Student: How does a small helical binder grip a site made largely of loops, where nonpolar side chains lie among charged ones? Our target is an Actinomadura protein annotated as a serine protease.

Its sequence is: MRISRARARLFAGLMGMAAVACALPAHAEAQEKPVGVYLLTVTPDHGFAVTKRLRCRPDGGTHHAASRACDQLEAADGEIGRIPEQTGMCTLEMAPVRISAEGTWRGRPRHFARDYPNRCLAVRDTGGILFR

The starting minibinder is: MERFRRALRRAKEDPADAEREFRELLELVRESPVSPEVRFYALWGAYKIFKELGRDDVAEKFAQELRLAHEDPEEFRRRYGAQ

Predicted starting complex, target first:
Amino acid sequence: MRISRARARLFAGLMGMAAVACALPAHAEAQEKPVGVYLLTVTPDHGFAVTKRLRCRPDGGTHHAASRACDQLEAADGEIGRIPEQTGMCTLEMAPVRISAEGTWRGRPRHFARDYPNRCLAVRDTGGILFR
Amino acid sequence: MERFRRALRRAKEDPADAEREFRELLELVRESPVSPEVRFYALWGAYKIFKELGRDDVAEKFAQELRLAHEDPEEFRRRYGAQ
């Protein structure tokens, strides 16, 4: 009987507490706690701000490339400023933008904000993914 | 670029007219042995600092040079490109 195996596992506990925990934890276990959660915002000087949600581990949100973005954040311990810049060329257009992020990584707050002459430079400086 | 940063700090403390501030800093950017992209970033840095200081008169002069990089790339390269 599978119940006998379950009682053997609870033998050290000697408690009926597992029955109560199974009712509540089953609902709680349907939601995985993410390792990281970010609101990523691109704000041009002239135009509308766009905010995307990023969730890491499990990867998701409204970011179009969540898995790649989360890989970069994990390698940087959630610190956007530590993500290596992407190689490549940008035109030198004067179209100023602010990129910013608010979030948590492994329970620690993460904040990032920086102004750039244009979006291409902002995206490149932050690894090519997060603010694309 | 050390001379540029030092001159920028002095301009913050001892304001002169916009034309003089702009021309002195611009000369230091042009003298630096760096790429046109690094020079563009230096001009951007100056623009941002004078905006933060409320010196829109100086900041606008830098903004005009920055716009040149896209609007007339050959002219920008001639002014700020490597020799």

Tutor: It has to cover nonpolar surface while leaving each charge a partner or access to water. All structures and binding outcomes here are predictions, not experimental measurements.

At the start, binder helix 3 lays Phe40, Tyr41, Trp44 and Tyr47 across the target's patch around Leu92, Met94 and Pro117. On the same helix, Glu37 and Lys48 form salt bridges with target Arg124 and Asp115, respectively. From helix 4, Leu66, Arg67, Ala69 and His70 meet the target's loop from Leu92 to Met94. Each trial makes replacements in the baseline, the best binder so far.

Student: Do Tyr41→Leu and Leu53→Ala in helix 3, with Val58→Thr in helix 4, make this a weaker binder?

Tutor: No, a stronger one is predicted, and all three enter the baseline. Tyr41 touches target Pro117 and Leu121, whereas the smaller leucine keeps only Pro117. Positions 53 and 58 have no lasting target contact, and binder Glu52 now sits near the like charge of target Asp115. These contacts don't explain the gain, and no single replacement can be credited.

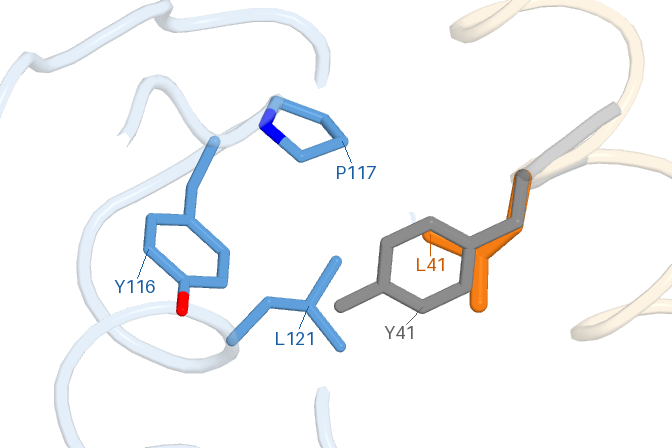
Tyr41→Leu, with the old side chain gray, the new one orange, and target Tyr116, Pro117 and Leu121 blue. Throughout, dashed lines are the polar contacts of just the one model drawn; the text follows the consensus of the predictions, so the two can differ.

Student: Say whether Glu37→Trp, Trp44→Arg and His70→Tyr together hurt or help.

Tutor: They hurt predicted binding badly, leaving no reliable bound arrangement. In the baseline, Glu37 pairs with target Arg124, His70 meets target Glu93, and Trp44 covers target Met94, Pro96, Asp115, Tyr116 and Pro117. Removing the salt bridge and putting a charge on that largely nonpolar patch are both plausible costs.

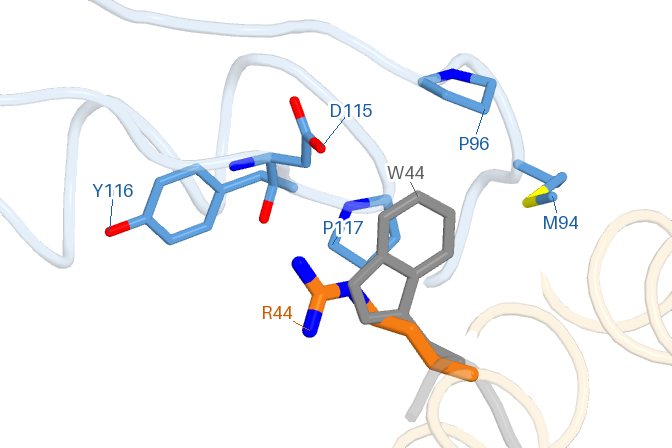
Trp44→Arg, laid onto the earlier pose beside target Met94, Pro96 and Pro117.

Student: Do Phe40→Tyr and Tyr47→Gln, both in helix 3, compromise recognition of the target?

Tutor: Yes, modelled recognition suffers severely, and the binder's placement becomes uncertain. Phe40 lies against target Leu92 and Pro117, and Tyr47 against target Met94. An added hydroxyl and an amide in place of a ring may both suit these nonpolar partners poorly.

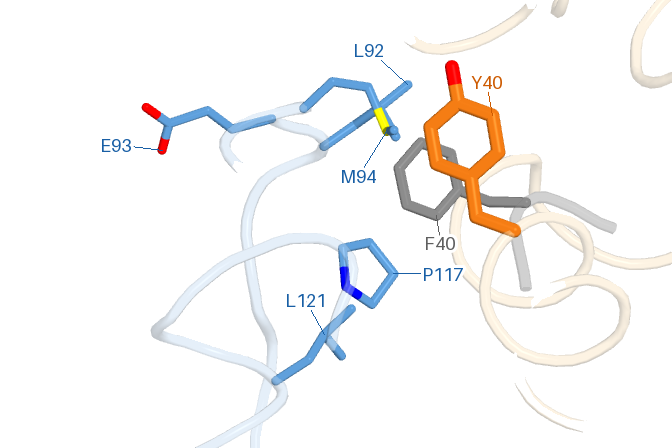
Phe40→Tyr, with target Leu92, Met94 and Pro117.

Student: True or false: with Glu37→Tyr alone, the binder no longer binds as well as the baseline.

Tutor: True, it is expected to bind less well. Glutamate touches target Leu92 and forms the salt bridge with Arg124. Tyrosine reaches Leu92, Leu121 and Arg124, and hydrogen-bonds to that arginine. Apparently the broader contact cannot make up for the lost charge pair.

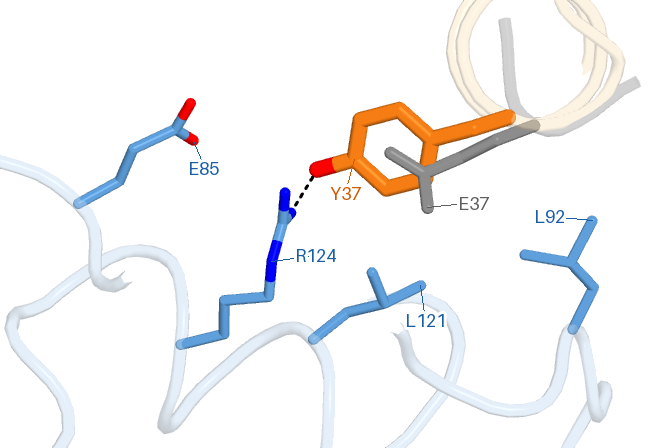
Glu37→Tyr, with target Leu92, Leu121 and Arg124.

Student: Does binding get worse or better with Phe40→Asn, Trp44→Tyr and, in helix 5, Tyr80→Phe?

Tutor: Far worse, by prediction, with no dependable complex. Asparagine removes the ring that meets target Leu92 and Pro117, while tyrosine may bring a hydroxyl onto the patch Trp44 covers. Binder Tyr80 has no stable target contact, so the other two replacements are likelier causes.

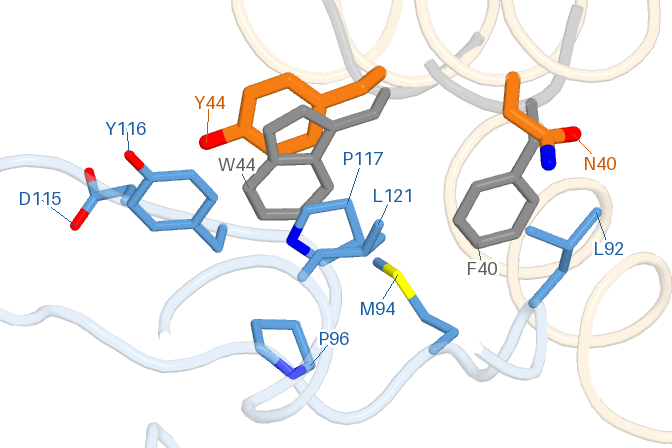
Trp44→Tyr and Phe40→Asn, laid onto the earlier pose beside target Leu92, Met94 and Pro117.

Student: Do Trp44→Phe and His70→Ala make it a weaker binder?

Tutor: No, the computed binding is stronger, and both join the baseline. Phenylalanine meets the same target residues as tryptophan: Met94, Pro96, Asp115, Tyr116 and Pro117. His70 rests against target Glu93, whereas alanine only grazes Leu92 and Glu93. A compact, wholly nonpolar ring may fit better at 44, but this trial cannot separate the two effects.

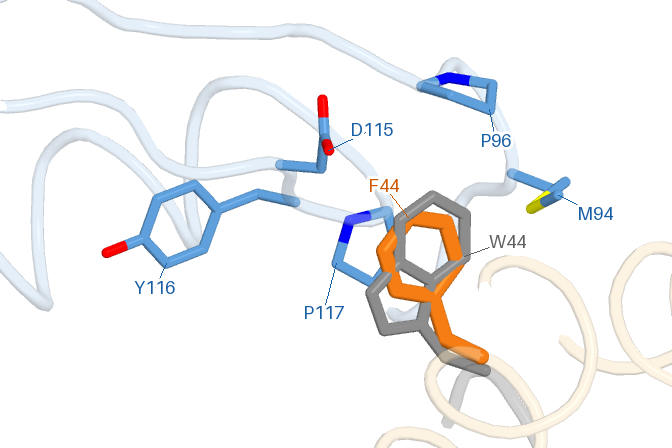
Trp44→Phe, with target Met94, Pro96, Asp115, Tyr116 and Pro117.

Student: Does Glu37→Lys hurt or help?

Tutor: It hurts predicted binding. The salt bridge with target Arg124 disappears, and lysine merely brushes Leu92 and Leu121. Since neutral tyrosine and positive lysine both fall short, the negative charge seems to be what matters here.

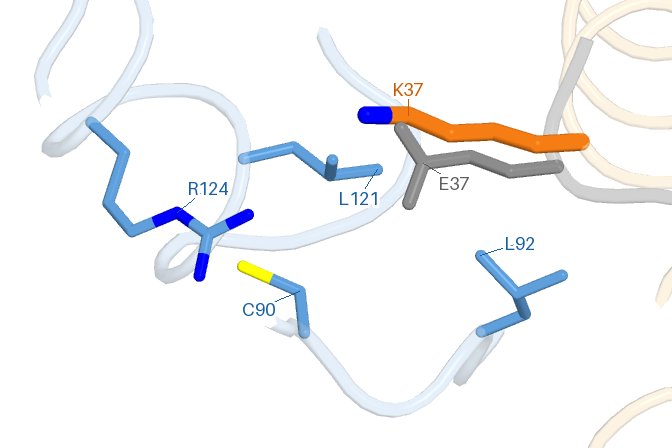
Glu37→Lys, with target Leu92, Leu121 and Arg124.

Student: Does Lys48→Ile, further along helix 3, compromise recognition?

Tutor: Yes, modelled recognition is compromised. Both side chains touch target Asp115, but only lysine can offer it an opposite charge, as in the starting design's salt bridge. A purely nonpolar neighbour probably suits that carboxylate less well.

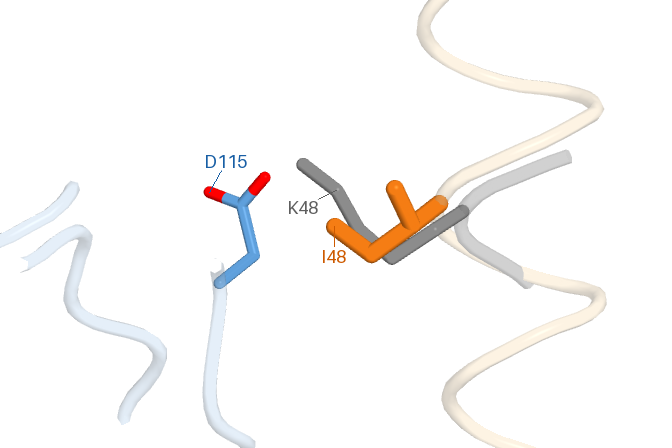
Lys48→Ile, with target Asp115.

Student: True or false: with Phe76→Leu in helix 5, binding falls below the baseline.

Tutor: True, according to the prediction. Phe76 only skims target Leu92, and leucine makes no consistent contact. Elsewhere, binder Arg67 loses target Met94, and binder Ala69 loses Leu92. The larger ring may therefore help hold helix 4 against the target's loop.

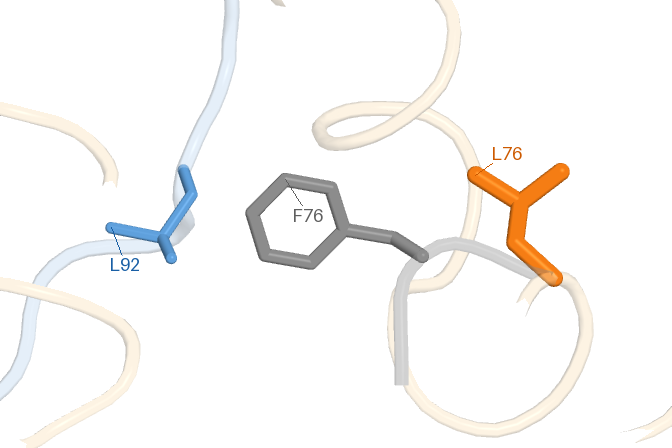
Phe76→Leu, with target Leu92.

Student: Is binding worse or better with Pro36→Ser and Phe44→Met, both in helix 3?

Tutor: Much worse in the prediction, which finds no convincing way to seat the binder. Flexible methionine may cover the target's patch around Pro96 and Tyr116 less well than a flat ring. Pro36 has only a glancing contact with target Leu92, but losing its rigidity could matter too.

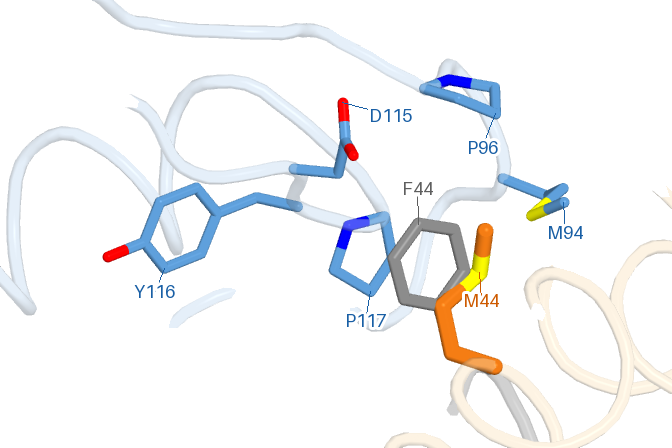
Phe44→Met, laid onto the earlier pose beside target Met94, Pro96 and Tyr116.

Student: Do Phe44→Gln, Ala69→Glu and Ala70→Leu weaken the binder?

Tutor: Yes, it is predicted to be far weaker, with no clear bound position. Glutamine puts a polar amide where the ring covers target Met94 and Pro117. Ala69 sits against target Leu92, so glutamate may crowd that spot or repel nearby Glu93. Leucine adds bulk where Ala70 just reaches the same loop. Any of these could contribute.

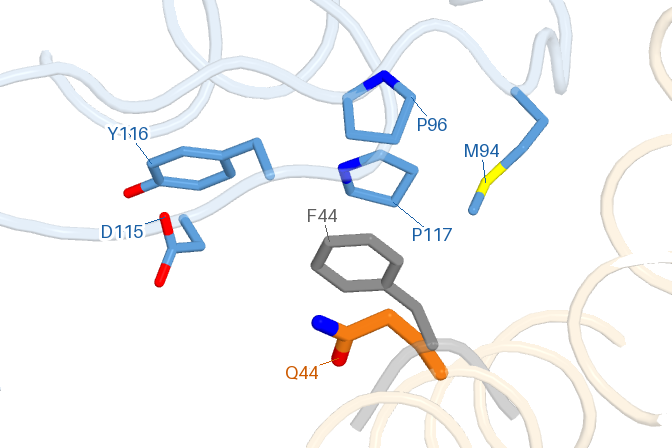
Phe44→Gln, laid onto the earlier pose beside target Met94, Pro96 and Pro117.

Student: Say whether Phe44→Tyr, Glu52→Trp and Leu66→Phe hurt or help.

Tutor: They hurt computed binding greatly, and no trustworthy interface emerges. Tryptophan removes helix 3's like charge near target Asp115, but is bulky. Tyrosine's hydroxyl may lack a partner on the patch Phe44 covers, and phenylalanine may not fit where Leu66 meets target Met94.

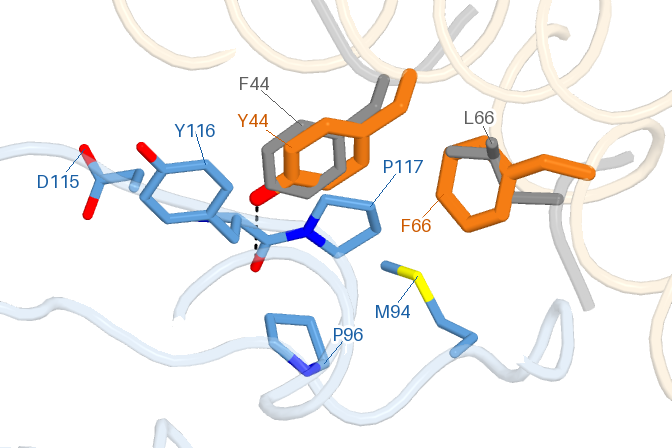
Phe44→Tyr and Leu66→Phe, with target Met94, Pro96 and Asp115.

Student: Does Glu52→Tyr by itself compromise recognition?

Tutor: Yes, predicted recognition declines. Glutamate sits near the negative charge of target Asp115, while tyrosine makes a hydrogen bond to it. That looks like a favorable exchange, so the contacts don't explain the result.

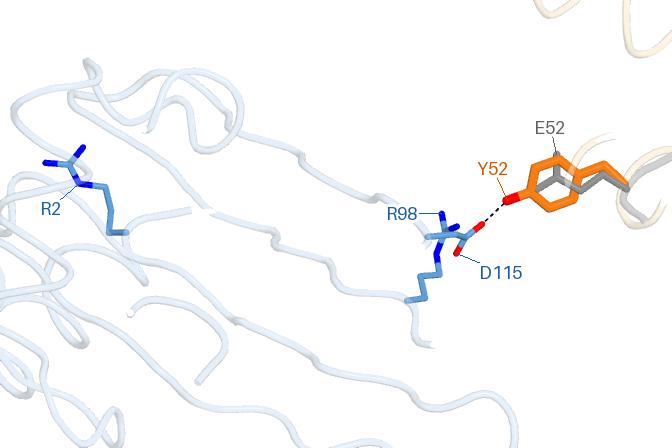
Glu52→Tyr, with target Arg2, Arg98 and Asp115.

Student: True or false: with Phe40→Ala and Leu66→Ser, the binder no longer matches the baseline.

Tutor: True, it is expected to bind far less well, and where it sits is unresolved. Phe40 covers target Leu92 and Pro117, and Leu66 meets target Met94. Shrinking both probably leaves much of that nonpolar surface exposed to water.

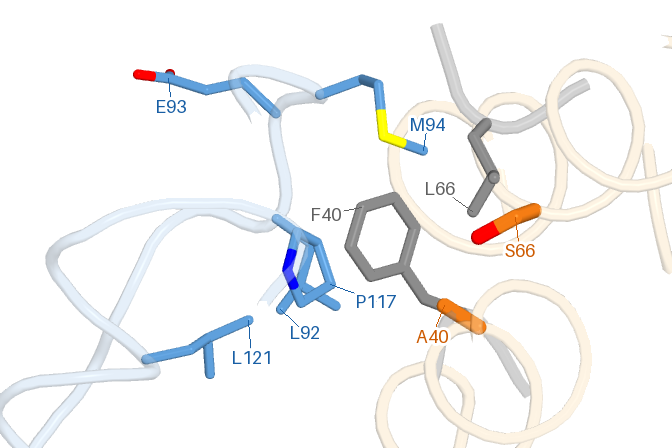
Phe40→Ala and Leu66→Ser, with target Leu92, Met94 and Pro117.

Student: Does binding get worse or better with Glu21→Gln in helix 2?

Tutor: Better, the prediction says, so Gln21 enters the baseline. Neither side chain keeps contact with the target, so the interface offers no explanation. Removing a negative charge might act through the binder's own fold or overall electrostatics, but that is conjecture.

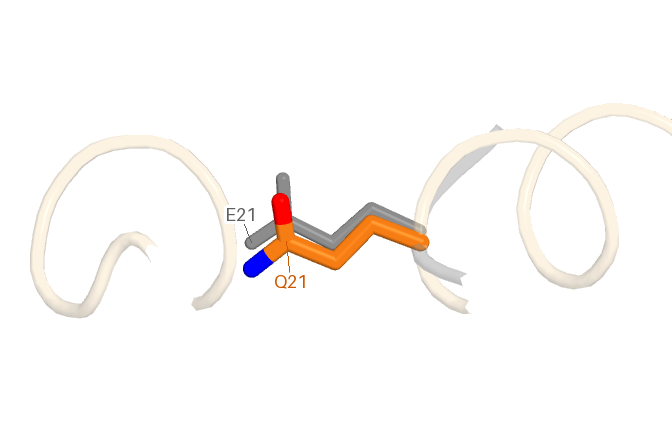
Glu21→Gln, with no target residue close enough to be drawn.

Student: Do Tyr47→Pro, Ala69→Pro and Ala70→Gln make a weaker binder?

Tutor: Yes, a far weaker one is predicted, with no settled complex. Tyr47's ring against target Met94 is removed, and the alanines facing target Leu92 and Glu93 are replaced. Proline cannot donate a backbone hydrogen bond, so it may also distort helices 3 and 4.

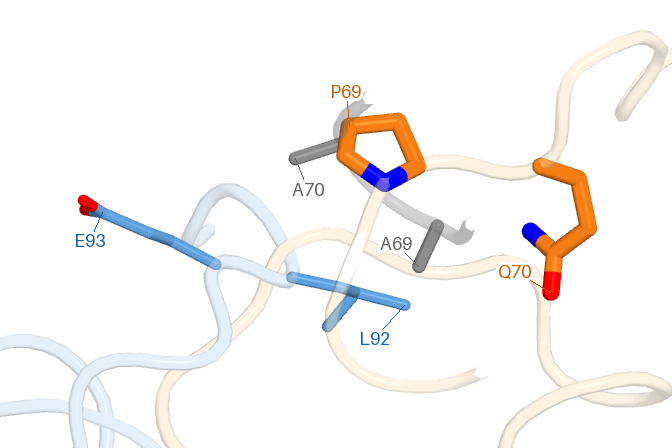
Ala70→Gln and Ala69→Pro, laid onto the earlier pose beside target Leu92 and Glu93.

Student: Say whether Arg9→Glu in helix 1, with Phe22→Tyr and Glu27→Arg in helix 2, hurts or helps.

Tutor: The combination hurts modelled binding. None of these positions steadily touches the target before or after, and binder Glu37 actually gains contact with target Leu92. The contacts leave the loss unexplained, though the charge reversals or the new hydroxyl might disturb the binder itself.

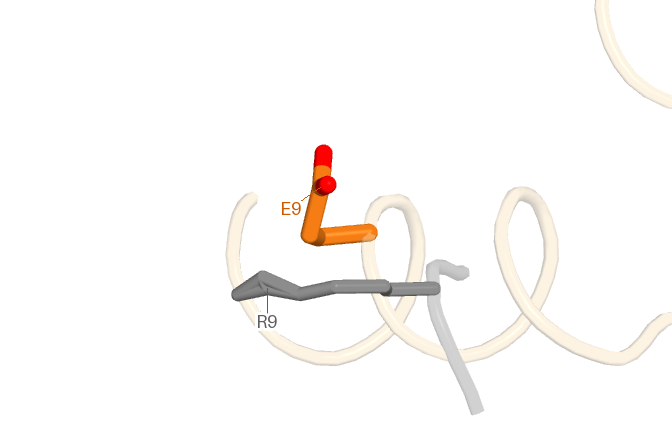
Arg9→Glu, with no target residue close enough to be drawn.

Student: Do Phe40→Thr, Ala69→Asn and Phe76→Tyr compromise recognition?

Tutor: Yes, predicted recognition drops sharply. Thr40 still meets target Leu92 and Pro117, but Asn69 scarcely reaches Leu92, and Tyr76 loses the faint contact there. Binder Glu37 and Ala70 settle against Leu92 without rescuing the design. Threonine may cover much less surface than a ring despite having the same neighbours, though its effect is not isolated.

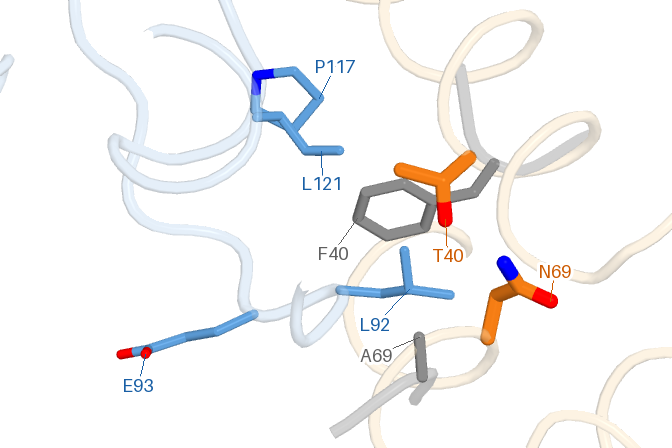
Phe40→Thr and Ala69→Asn, with target Leu92, Glu93 and Pro117.

Student: True or false: with Phe44→Leu alone, the binder binds less well than the baseline.

Tutor: True, far less well by prediction, with no credible placement. Leucine is nonpolar too, so greasiness alone seems insufficient. Spanning the target from Met94 and Pro96 to Tyr116 and Pro117 probably takes a broad, flat ring.

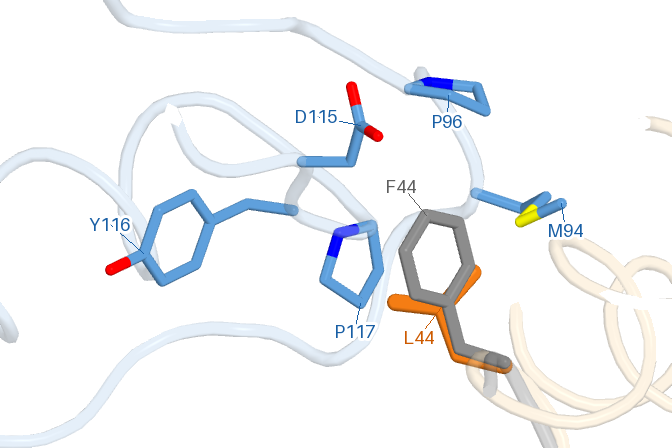
Phe44→Leu, laid onto the earlier pose beside target Met94, Pro96, Tyr116 and Pro117.

Student: Which design is best overall?

Tutor: The one carrying Glu21→Gln, Tyr41→Leu, Trp44→Phe, Leu53→Ala, Val58→Thr and His70→Ala, which is predicted to bind far better than the start.

Its sequence is: MERFRRALRRAKEDPADAERQFRELLELVRESPVSPEVRFLALFGAYKIFKEAGRDDTAEKFAQELRLAAEDPEEFRRRYGAQ

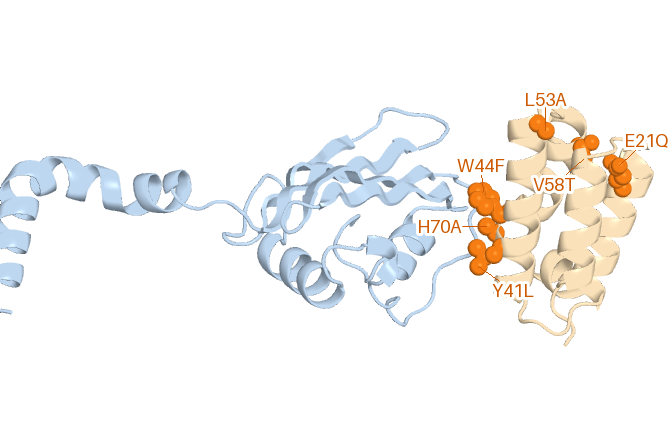
The final complex, with the target pale blue, the binder pale orange, and side chains that differ from the start as orange spheres.

Student: What does this target want from a binder?

Tutor: The predictions favor a nonpolar centre on helix 3: Phe44 across target Met94, Pro96 and Asp115 to Pro117, Phe40 against target Leu92 and Pro117, Leu41 on that same proline, and Tyr47 on target Met94. They favor complementary charges at the edges, with binder Glu37 facing target Arg124 and binder Lys48 facing target Asp115. On helix 4, Leu66, Arg67 and small Ala69 meet the target's loop, perhaps supported by binder Phe76.

The predictions disfavor losing either edge charge or exchanging the ring at 44 for leucine. Polar replacements at 44, including tyrosine, smaller or more polar residues at 40, and prolines at 47 and 69 also look unfavorable, although each appears only alongside other replacements.